Changing an antibody Fv against a MafI family immunity protein

The target was a MafI family immunity protein from Enterobacterales, possibly a single domain of it: MISDKSVNRALIEDLAKFSDTQDVIEFLFGTAEGLVADERYAEADTLREAIDSLSAMYTTLTDFAGEIARLNFQVERLKDRVGE

The starting binder was an Fv with a heavy chain (HC) and a light chain (LC): VH: EVQLQESGPSLVKPSQTLSLTCSVTGDSVTRKFWSWIRKFPGNKLEYMGYIAKTGKTVYHPSLKSRISITRDTSKNQYYLQLNSVTTEDTATYYCASILLSVWGAGTTVTVSS VL: DIVLTQSPATLSVTPGDSVSLSCRASQSVKNHLHWYQQKSHESPRLLIKYAAMLNSGIPSRFSGSGSGTDFTLSINSVETEDFGMYFCQQNYVSPGTFGGGTKLEIK

Backbone model:
Amino acid sequence: MISDKSVNRALIEDLAKFSDTQDVIEFLFGTAEGLVADERYAEADTLREAIDSLSAMYTTLTDFAGEIARLNFQVERLKDRVGE
Amino acid sequence: EVQLQESGPSLVKPSQTLSLTCSVTGDSVTRKFWSWIRKFPGNKLEYMGYIAKTGKTVYHPSLKSRISITRDTSKNQYYLQLNSVTTEDTATYYCASILLSVWGAGTTVTVSS
Amino acid sequence: DIVLTQSPATLSVTPGDSVSLSCRASQSVKNHLHWYQQKSHESPRLLIKYAAMLNSGIPSRFSGSGSGTDFTLSINSVETEDFGMYFCQQNYVSPGTFGGGTKLEIK
């Protein structure tokens, strides 16, 4: 029987290999489907909640990046008017 | 880069077994989860099932009694077998990665006497 | 099974138009809703995952929105290569299911 702690450690070690949020989400989804195949539904649901949170945070951060780019453009326009 | 290619017969008679092969290149068949999907005439898509890294399978409940997904690690392939086919199994069959981000080209199978 | 209902069934537009395609789920799938494009004689191509996450390599004129039961795929300024079939898919509740598709065609 694999304990919850040993599953979490293995997951953290595999996540350290990924540099892209989309790769991490794909890995977590596959892990959750593996747990479904093993009839470990509660653990699979926990990972699905993590995927839900991570994908929502990624979308929010993408929205923030767009807003920052918009504001930086405005700042550069103001600098051009002032800076001479 | 992962590539998938289906192969198998284009015509199968009713009551026979449909057997398809998916050849995987650019990754090991044991390193990811692999799926079979089919598209019926009329553009209806059905997720048939998948094989996990461990070799365990999960199938669509309506197919569970006649479907088998297996793999061969030495050939880097995985397979679909669908028993007791009828004309309602006429479709284009695709292999795909579990998140459906990589798809094979598809192979059209007609079930006809 | 979760039923995904896509509307409209067919959408006729001129290149340059902006469009929205609808997908409605029979019960909540949270944000586990994905969008695919399929052109004639090609395999499906993943556009949007998790309702709003643009897949790598997909043009930014595509965007997704929604959560729970109501989802929208938007295409800003349709290009000639965008014509084809569009499908939504959920993988929140097994078995994963697809919508019936929307055909985007040239007017």
């Amino acid at each position: 029987m694999i304990s919850d702690k040993s599953v979490n450690r293995a997951l953290i070690e595999d996540l350290a290999k990924f540099s892209d949020t989309q790769d991490v989400i794909e890995f977590l989804f596959g892990t959750a489907e593996g747990l479904v195949a093993d009839e470990r539904y509660a653990e699979a649901d926990t990972l699905r909640e993590a995927i839900d949170s991570l994908s929502a945070m990624y979308t929010t951060l993408t929205d923030f990046a767009g807003e920052i780019a918009r504001l930086n453009f405005q700042v550069e326009r103001l600098k051009d008017r002032v800076g001479e | 880069e992962v590539q998938l290619q289906e192969s198998g017969p284009s015509l199968v008679k009713p009551s026979q077994t449909l057997s398809l092969t998916c050849s995987v290149t650019g990754d090991s068949v044991t390193r990811k989860f692999w799926s079979w999907i089919r598209k019926f005439p009329g553009n209806k898509l059905e997720y048939m099932g998948y094989i996990a890294k461990t070799g365990k399978t999960v199938y669509h409940p309506s197919l569970k009694s006649r479907i088998s997904i297996t793999r061969d690690t030495s050939k880097n392939q995985y397979y679909l077998q669908l028993n007791s086919v009828t004309t309602e199994d006429t479709a284009t069959y695709y292999c795909a990665s579990i998140l459906l981000s990589v798809w094979g080209a598809g192979t059209t199978v007609t079930v006809s006497s | 099974d979760i039923v995904l209902t896509q509307s409209p069934a067919t959408l006729s537009v001129t290149p340059g138009d902006s469009v929205s395609l609808s997908c409605r789920a029979s019960q909540s799938v949270k944000n586990h809703l994905h969008w695919y494009q399929q052109k004639s004689h090609e395999s499906p191509r993943l556009l949007i995952k998790y309702a709003a996450m643009l897949n790598s390599g997909i043009p930014s004129r595509f965007s997704g929105s929604g959560s729970g039961t109501d989802f929208t795929l938007s295409i800003n300024s349709v290009e000639t290569e965008d014509f084809g079939m569009y499908f939504c898919q959920q993988n929140y509740v097994s078995p994963g299911t697809f919508g019936g598709g929307t055909k985007l065609e040239i007017k």

The site was a helical surface where the acidic Glu33, Asp38 and Asp52 lay alongside the hydrophobic Ile25, Phe29 and Ile51. Binder residues are labelled HC or LC throughout, and unlabelled residues belong to the target. Numbering is sequential along each chain and follows no antibody scheme. All structures and binding outcomes here were predicted by computation, and none came from an assay.

Step 1. The starting design, as the current lead, received HC Phe33Ser, LC Lys30Arg, LC Met53Leu and LC Asn91Ile. HC Phe33 had rested on Gly30, Glu33 and Gly34, and LC Lys30 had grazed Asp52. LC Met53 had lain against Gln22, Ile25, Ser55 and Tyr58, and LC Asn91 against Phe29. According to the model, the combination likely diminished binding. No reliable pose emerged, so the loss could not be traced to one change.

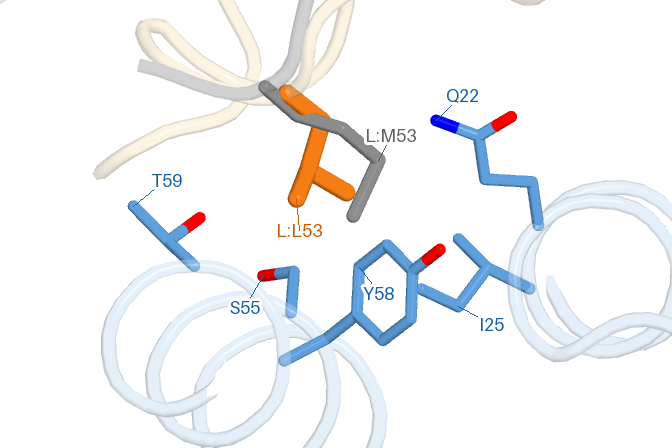
LC Met53Leu near Gln22, Ile25, Ser55, Tyr58 and Thr59, with the old side chain gray, the new one orange and target residues blue. The close-ups each come from a single predicted structure, whose polar contacts are dashed; some don't hold up in repeat predictions, and the text doesn't count them.

Step 2. HC Tyr50Lys, HC Ile98Val, LC Met53Leu and LC Asn55Gln were combined. HC Tyr50 had hydrogen-bonded to the side chain and backbone of Glu33, and HC Ile98 had touched Phe29. LC Met53 had sat by Ile25 and Tyr58, while LC Asn55 had brushed Gln22. Bearing these substitutions, the binder was predicted to bind far less strongly. Its placement was uncertain, but lysine, despite its complementary charge, may have been unable to reproduce the tyrosine's bonds.

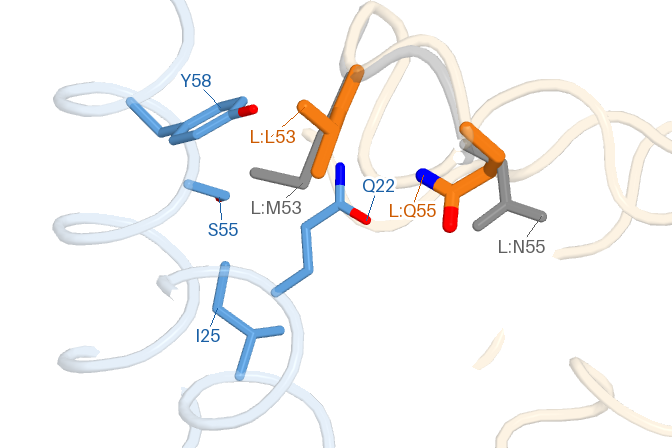
LC Met53Leu and LC Asn55Gln, laid onto the earlier pose, with Gln22, Ile25, Ser55 and Tyr58.

Step 3. LC Asn31Val was paired with LC Asn55Lys. The first asparagine had hydrogen-bonded to Asp52 and Ser55, and the second had only just reached Gln22. Following these changes, predicted binding was reduced. There was no dependable structure to inspect, though valine's side chain cannot hydrogen-bond and would plausibly suit this polar spot poorly.

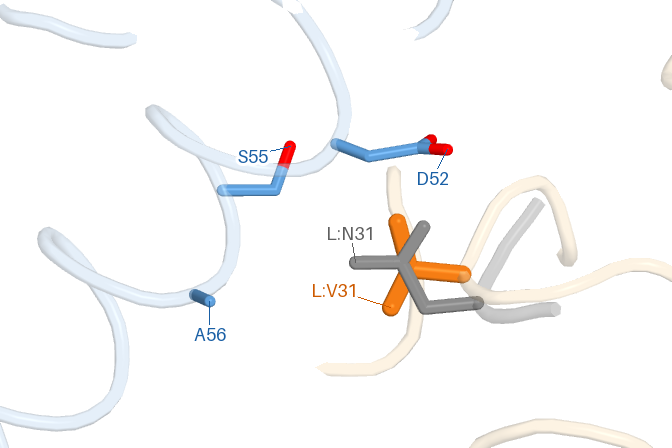
LC Asn31Val with Asp52, Ser55 and Ala56.

Step 4. LC Lys30Arg was tried alone, replacing a lysine in faint contact with Asp52. In this mutant, computed binding was roughly preserved, and the current lead stayed. The arginine formed salt bridges with Glu49 and Asp52. LC His32 gained a hydrogen bond to Asp52 and LC Tyr92 engaged Arg48, while LC Lys49 lost packing against Gln22. Salt bridges near an interface edge often barely repay the cost of displacing water, which may have applied here.

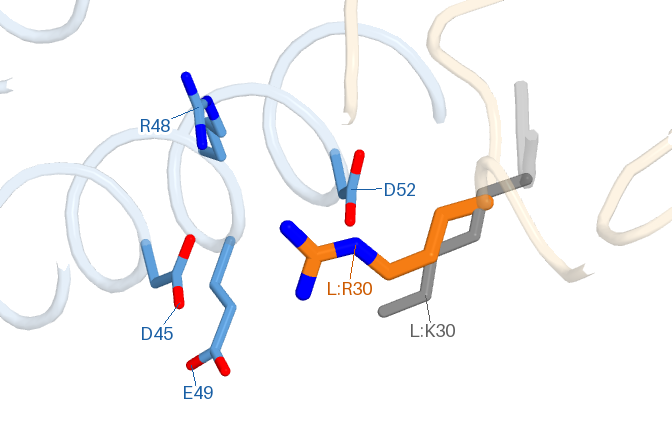
LC Lys30Arg with Asp45, Arg48, Glu49 and Asp52.

Step 5. HC Lys56His replaced a lysine that had lain against Ala37 and formed a salt bridge with Asp38. The change made predicted binding weaker. The model could not settle on a pose, but histidine, shorter and mostly uncharged, probably could not maintain the salt bridge.

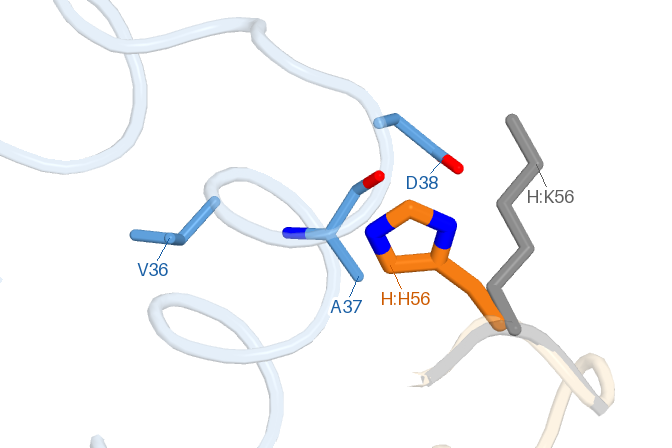
HC Lys56His, laid onto the earlier pose, with Val36, Ala37 and Asp38.

Step 6. LC Met53Tyr put an aromatic ring where methionine had nestled among Gln22, Ile25, Ser55 and Tyr58. From what the model said, it likely diminished binding greatly. No trustworthy pose resulted. Both leucine variants had also lost ground, albeit alongside other changes, suggesting that this patch preferred a flexible, unbranched side chain.

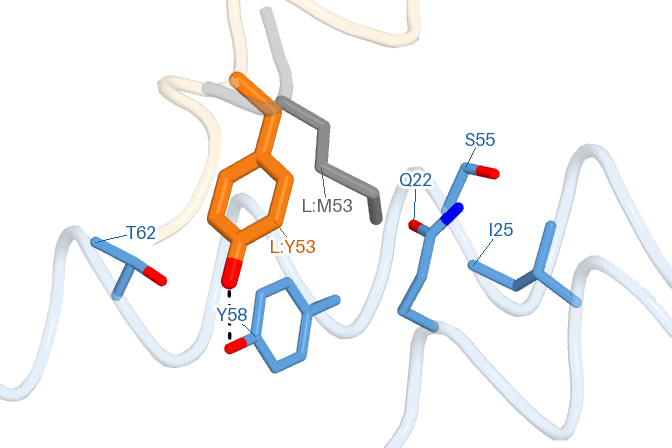
LC Met53Tyr with Gln22, Ile25, Ser55, Tyr58 and Thr62.

Step 7. LC Asn31Arg replaced the asparagine bonded to Asp52 and Ser55. Bearing this substitution, the binder was expected to bind more strongly, and it became the current lead. The arginine lay against Asp52 and Ala56, with a backbone hydrogen bond to Asp52. Nearby, LC Lys30 gained contact with Glu49, and LC Tyr92 a hydrogen bond to it. A long, polar, positive side chain probably suited this acidic helix and helped seat its neighbours.

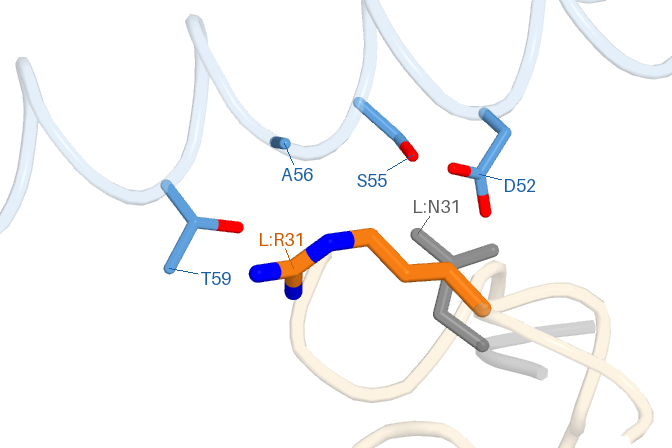
LC Asn31Arg with Asp52, Ser55, Ala56 and Thr59.

Step 8. HC Ile98Tyr came with LC Arg31Ala, LC His32Trp and LC Tyr92Val. HC Ile98 had touched Phe29 and Glu33, and LC Arg31 had touched Asp52 and Ala56. LC His32 had bonded to the Arg48 backbone and contacted Ile51, while LC Tyr92 had met Arg48 and Glu49. Following these changes, modelled binding was sharply reduced. With no credible pose, crowding by the larger rings and loss of polar contacts both remained possible causes.

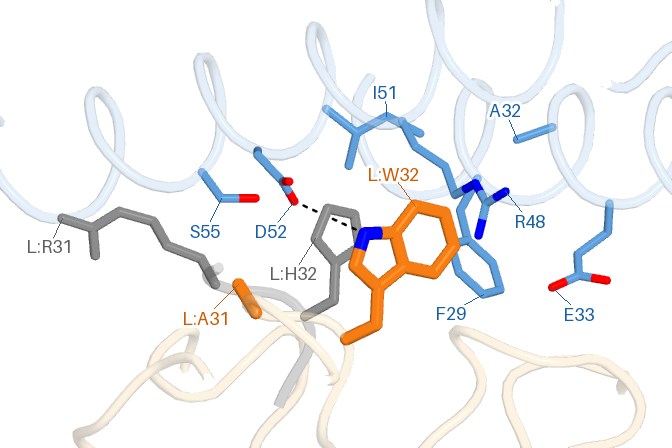
LC His32Trp and LC Arg31Ala with Phe29, Ala32, Glu33, Arg48, Ile51, Asp52 and Ser55.

Step 9. HC Tyr50His shortened the aromatic residue bonded to the side chain and backbone of Glu33. For this mutant, predicted binding was diminished. Histidine still rested on Glu33 but made neither hydrogen bond, suggesting that the reach of the tyrosine hydroxyl mattered.

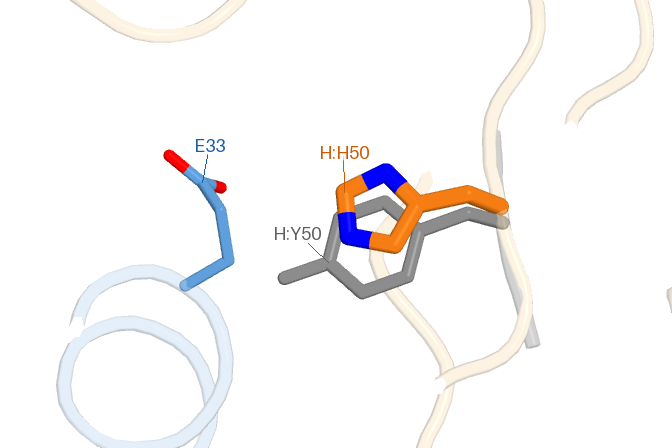
HC Tyr50His beside Glu33, with the old binder laid onto the new pose.

Step 10. HC Tyr50Lys, HC Ile98Tyr, LC Arg31Lys and LC Ala52Ser were made together. The HC residues had both met Glu33, with HC Ile98 also on Phe29. LC Arg31 had contacted Asp52 and Ala56, and LC Ala52 had skimmed Thr59. The set made computed binding much weaker. The pose was unresolved; losing HC Tyr50 was a plausible contributor, and the effect of lysine at LC position 31 could not be separated.

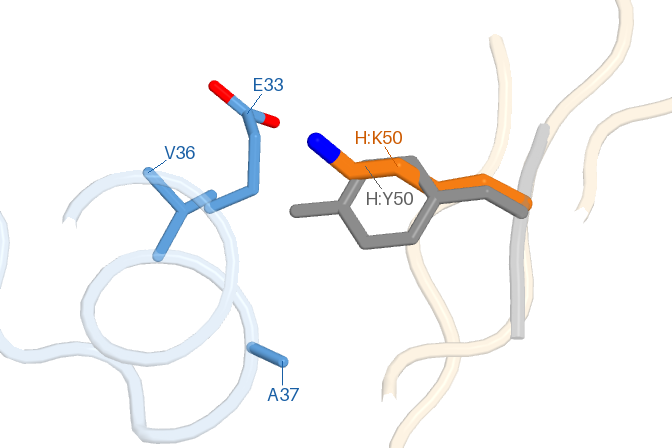
HC Tyr50Lys, laid onto the earlier pose, with Glu33, Val36 and Ala37.

Step 11. HC Val58Thr added a hydroxyl where valine had touched Val36 and Ala37. LC Tyr50Phe removed one from a ring lying on Ile25, Ile51 and Ser55. By the model's account, the pair likely diminished binding severely, and no firm pose was found. Threonine may have suited its hydrophobic neighbours poorly, but the earlier contacts showed no role for the tyrosine hydroxyl and did not explain so large a loss.

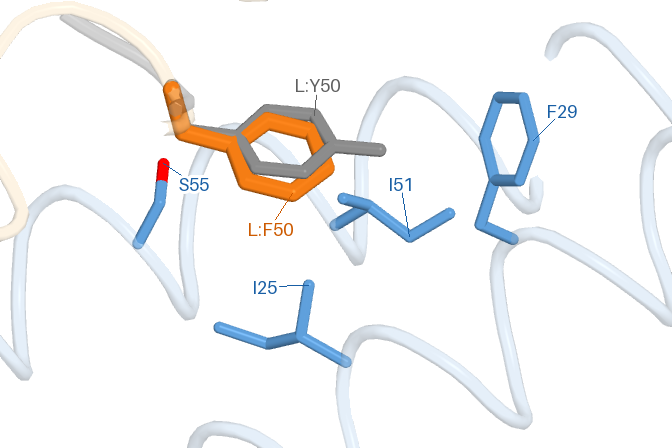
LC Tyr50Phe with Ile25, Phe29, Ile51 and Ser55.

Step 12. HC Lys56Asn and LC Arg31Trp replaced the lysine paired with Asp38 and the arginine lying on Asp52 and Ala56. Bearing both substitutions, the binder was predicted to bind far less strongly. It could not be placed with confidence, but removing positive charge opposite two aspartates was a likely cause.

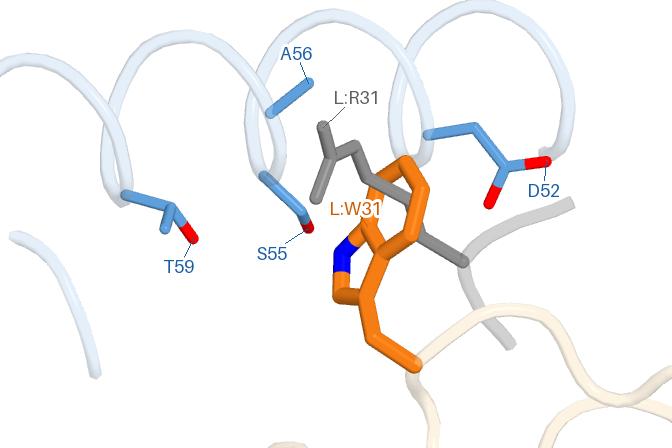
LC Arg31Trp with Asp52, Ser55, Ala56 and Thr59.

Step 13. LC Ala52Gly removed the methyl group of a residue in marginal contact with Thr59. Following this change, predicted binding was essentially unaltered, and it was not kept. Glycine still grazed Thr59, and LC Lys49 gained a salt bridge with Glu26. The methyl group apparently contributed little.

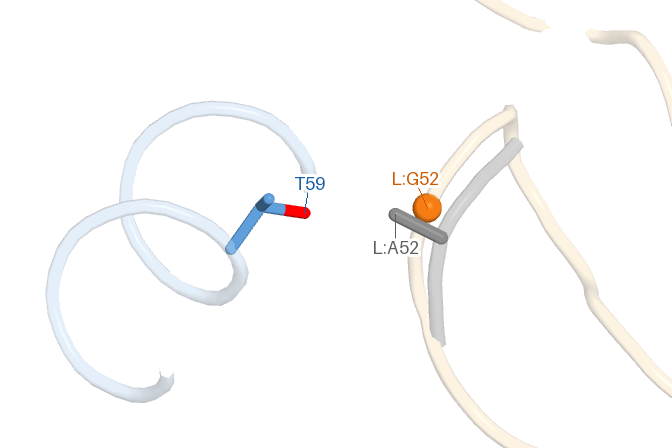
LC Ala52Gly beside Thr59.

Step 14. HC Phe33Gln and LC Asn91His replaced the ring over Gly30, Glu33 and Gly34 and the asparagine against Phe29. In this double mutant, computed binding was enhanced, making it the current lead. The glutamine hydrogen-bonded to the Gly30 backbone. The histidine kept the Phe29 contact and bonded to Glu33, while LC Ser94 gained bonds to Glu33 and Arg48. Better polar pairing around Glu33 may have helped, though neither change was tested alone.

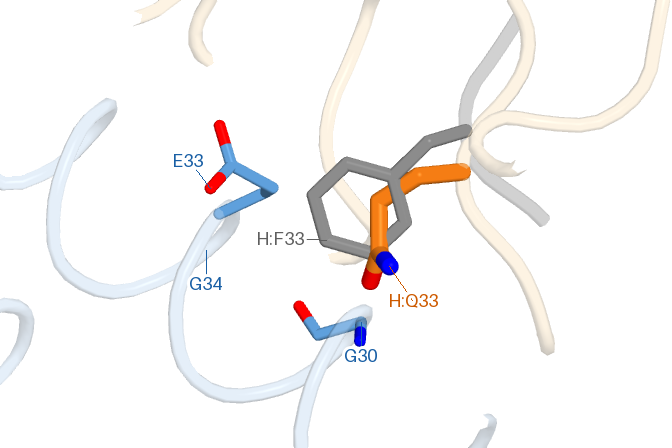
HC Phe33Gln with Gly30, Glu33 and Gly34.

Step 15. HC Ile98Ser and LC Tyr92Leu replaced the isoleucine on Phe29 and Glu33 and the tyrosine bonded to Arg48 and Glu49. They made predicted binding little different, so the current lead stood. Serine only brushed Phe29, and leucine lost the Glu49 bond but kept its packing and backbone bond with Arg48. HC Gln33 traded its Gly30 bond for contact with Glu33. Neither original side chain seemed essential.

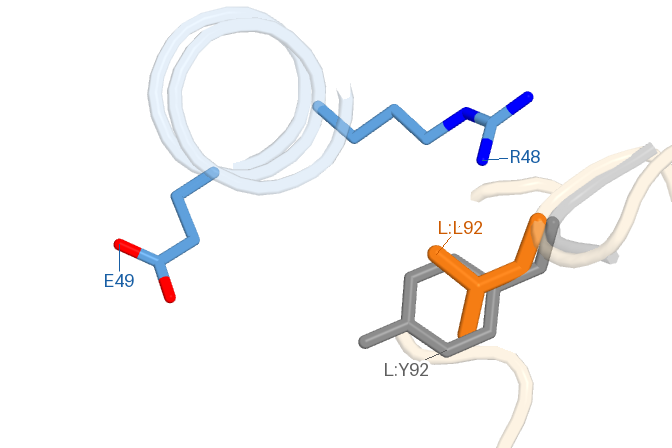
LC Tyr92Leu with Arg48 and Glu49.

Step 16. HC Ile98Ser and LC Tyr92Leu returned, at the positions facing Phe29 and Arg48, joined by HC Lys32Ser and LC Lys30Arg. HC Lys32 had made no lasting target contact, whereas LC Lys30 had formed a salt bridge with Glu49 and touched Asp52. From what the model said, the four likely enhanced binding, and all were kept. LC Arg30 bridged to Asp45 and Asp52, LC His32 bonded to Asp52, and LC Arg31 exchanged its backbone bond with Asp52 for a bond to the Ser55 backbone. HC Ser32 stayed clear of the target. The reorganized polar network may explain the gain, but LC Lys30Arg had been neutral in step 4, and no single change could be credited.

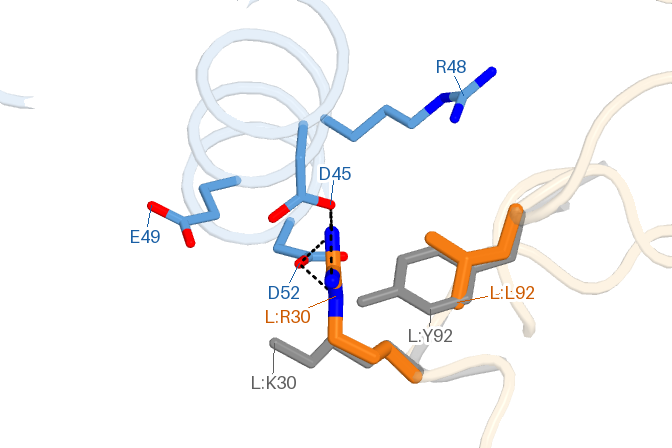
LC Lys30Arg and LC Tyr92Leu with Asp45, Arg48, Glu49 and Asp52.

The design from step 16 was the best overall: VH: EVQLQESGPSLVKPSQTLSLTCSVTGDSVTRSQWSWIRKFPGNKLEYMGYIAKTGKTVYHPSLKSRISITRDTSKNQYYLQLNSVTTEDTATYYCASSLLSVWGAGTTVTVSS VL: DIVLTQSPATLSVTPGDSVSLSCRASQSVRRHLHWYQQKSHESPRLLIKYAAMLNSGIPSRFSGSGSGTDFTLSINSVETEDFGMYFCQQHLVSPGTFGGGTKLEIK

It carried HC Lys32Ser, HC Phe33Gln, HC Ile98Ser, LC Lys30Arg, LC Asn31Arg, LC Asn91His and LC Tyr92Leu. It was predicted to bind far better than the starting design, with moderate confidence in the modelled interface.

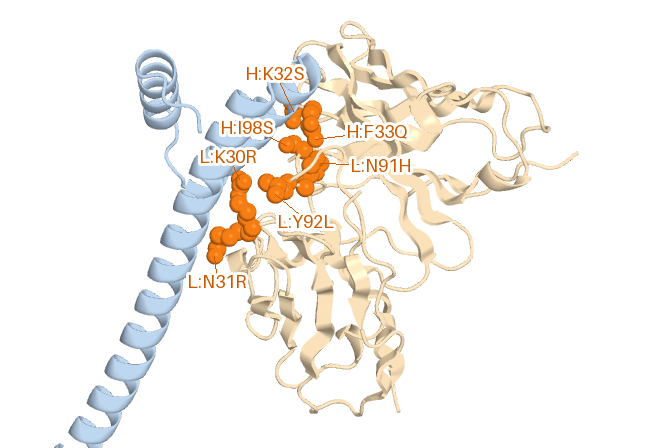
The final complex, with the target pale blue, the binder pale orange and side chains that differ from the start as orange spheres.

Against this target, the predictions favored positive side chains opposite the aspartates: LC Arg31 near Asp52, HC Lys56 at Asp38 and, in combination, LC Arg30 at Asp45 and Asp52. Around Glu33 they favored hydrogen-bonding groups with enough reach, chiefly HC Tyr50, supported by LC His91 and LC Ser94, with HC Gln33 alongside. Hydrophobic contact came from flexible LC Met53 and aromatic LC Tyr50 around Ile25, HC Val58 on Val36 and Ala37, and HC Leu99 on Phe29, though only the methionine was tested alone. LC positions 52 and 92 and HC position 98 tolerated smaller residues. The predictions argued against a bulky ring at LC position 53, shortening HC Tyr50, and removing the charge at HC position 56.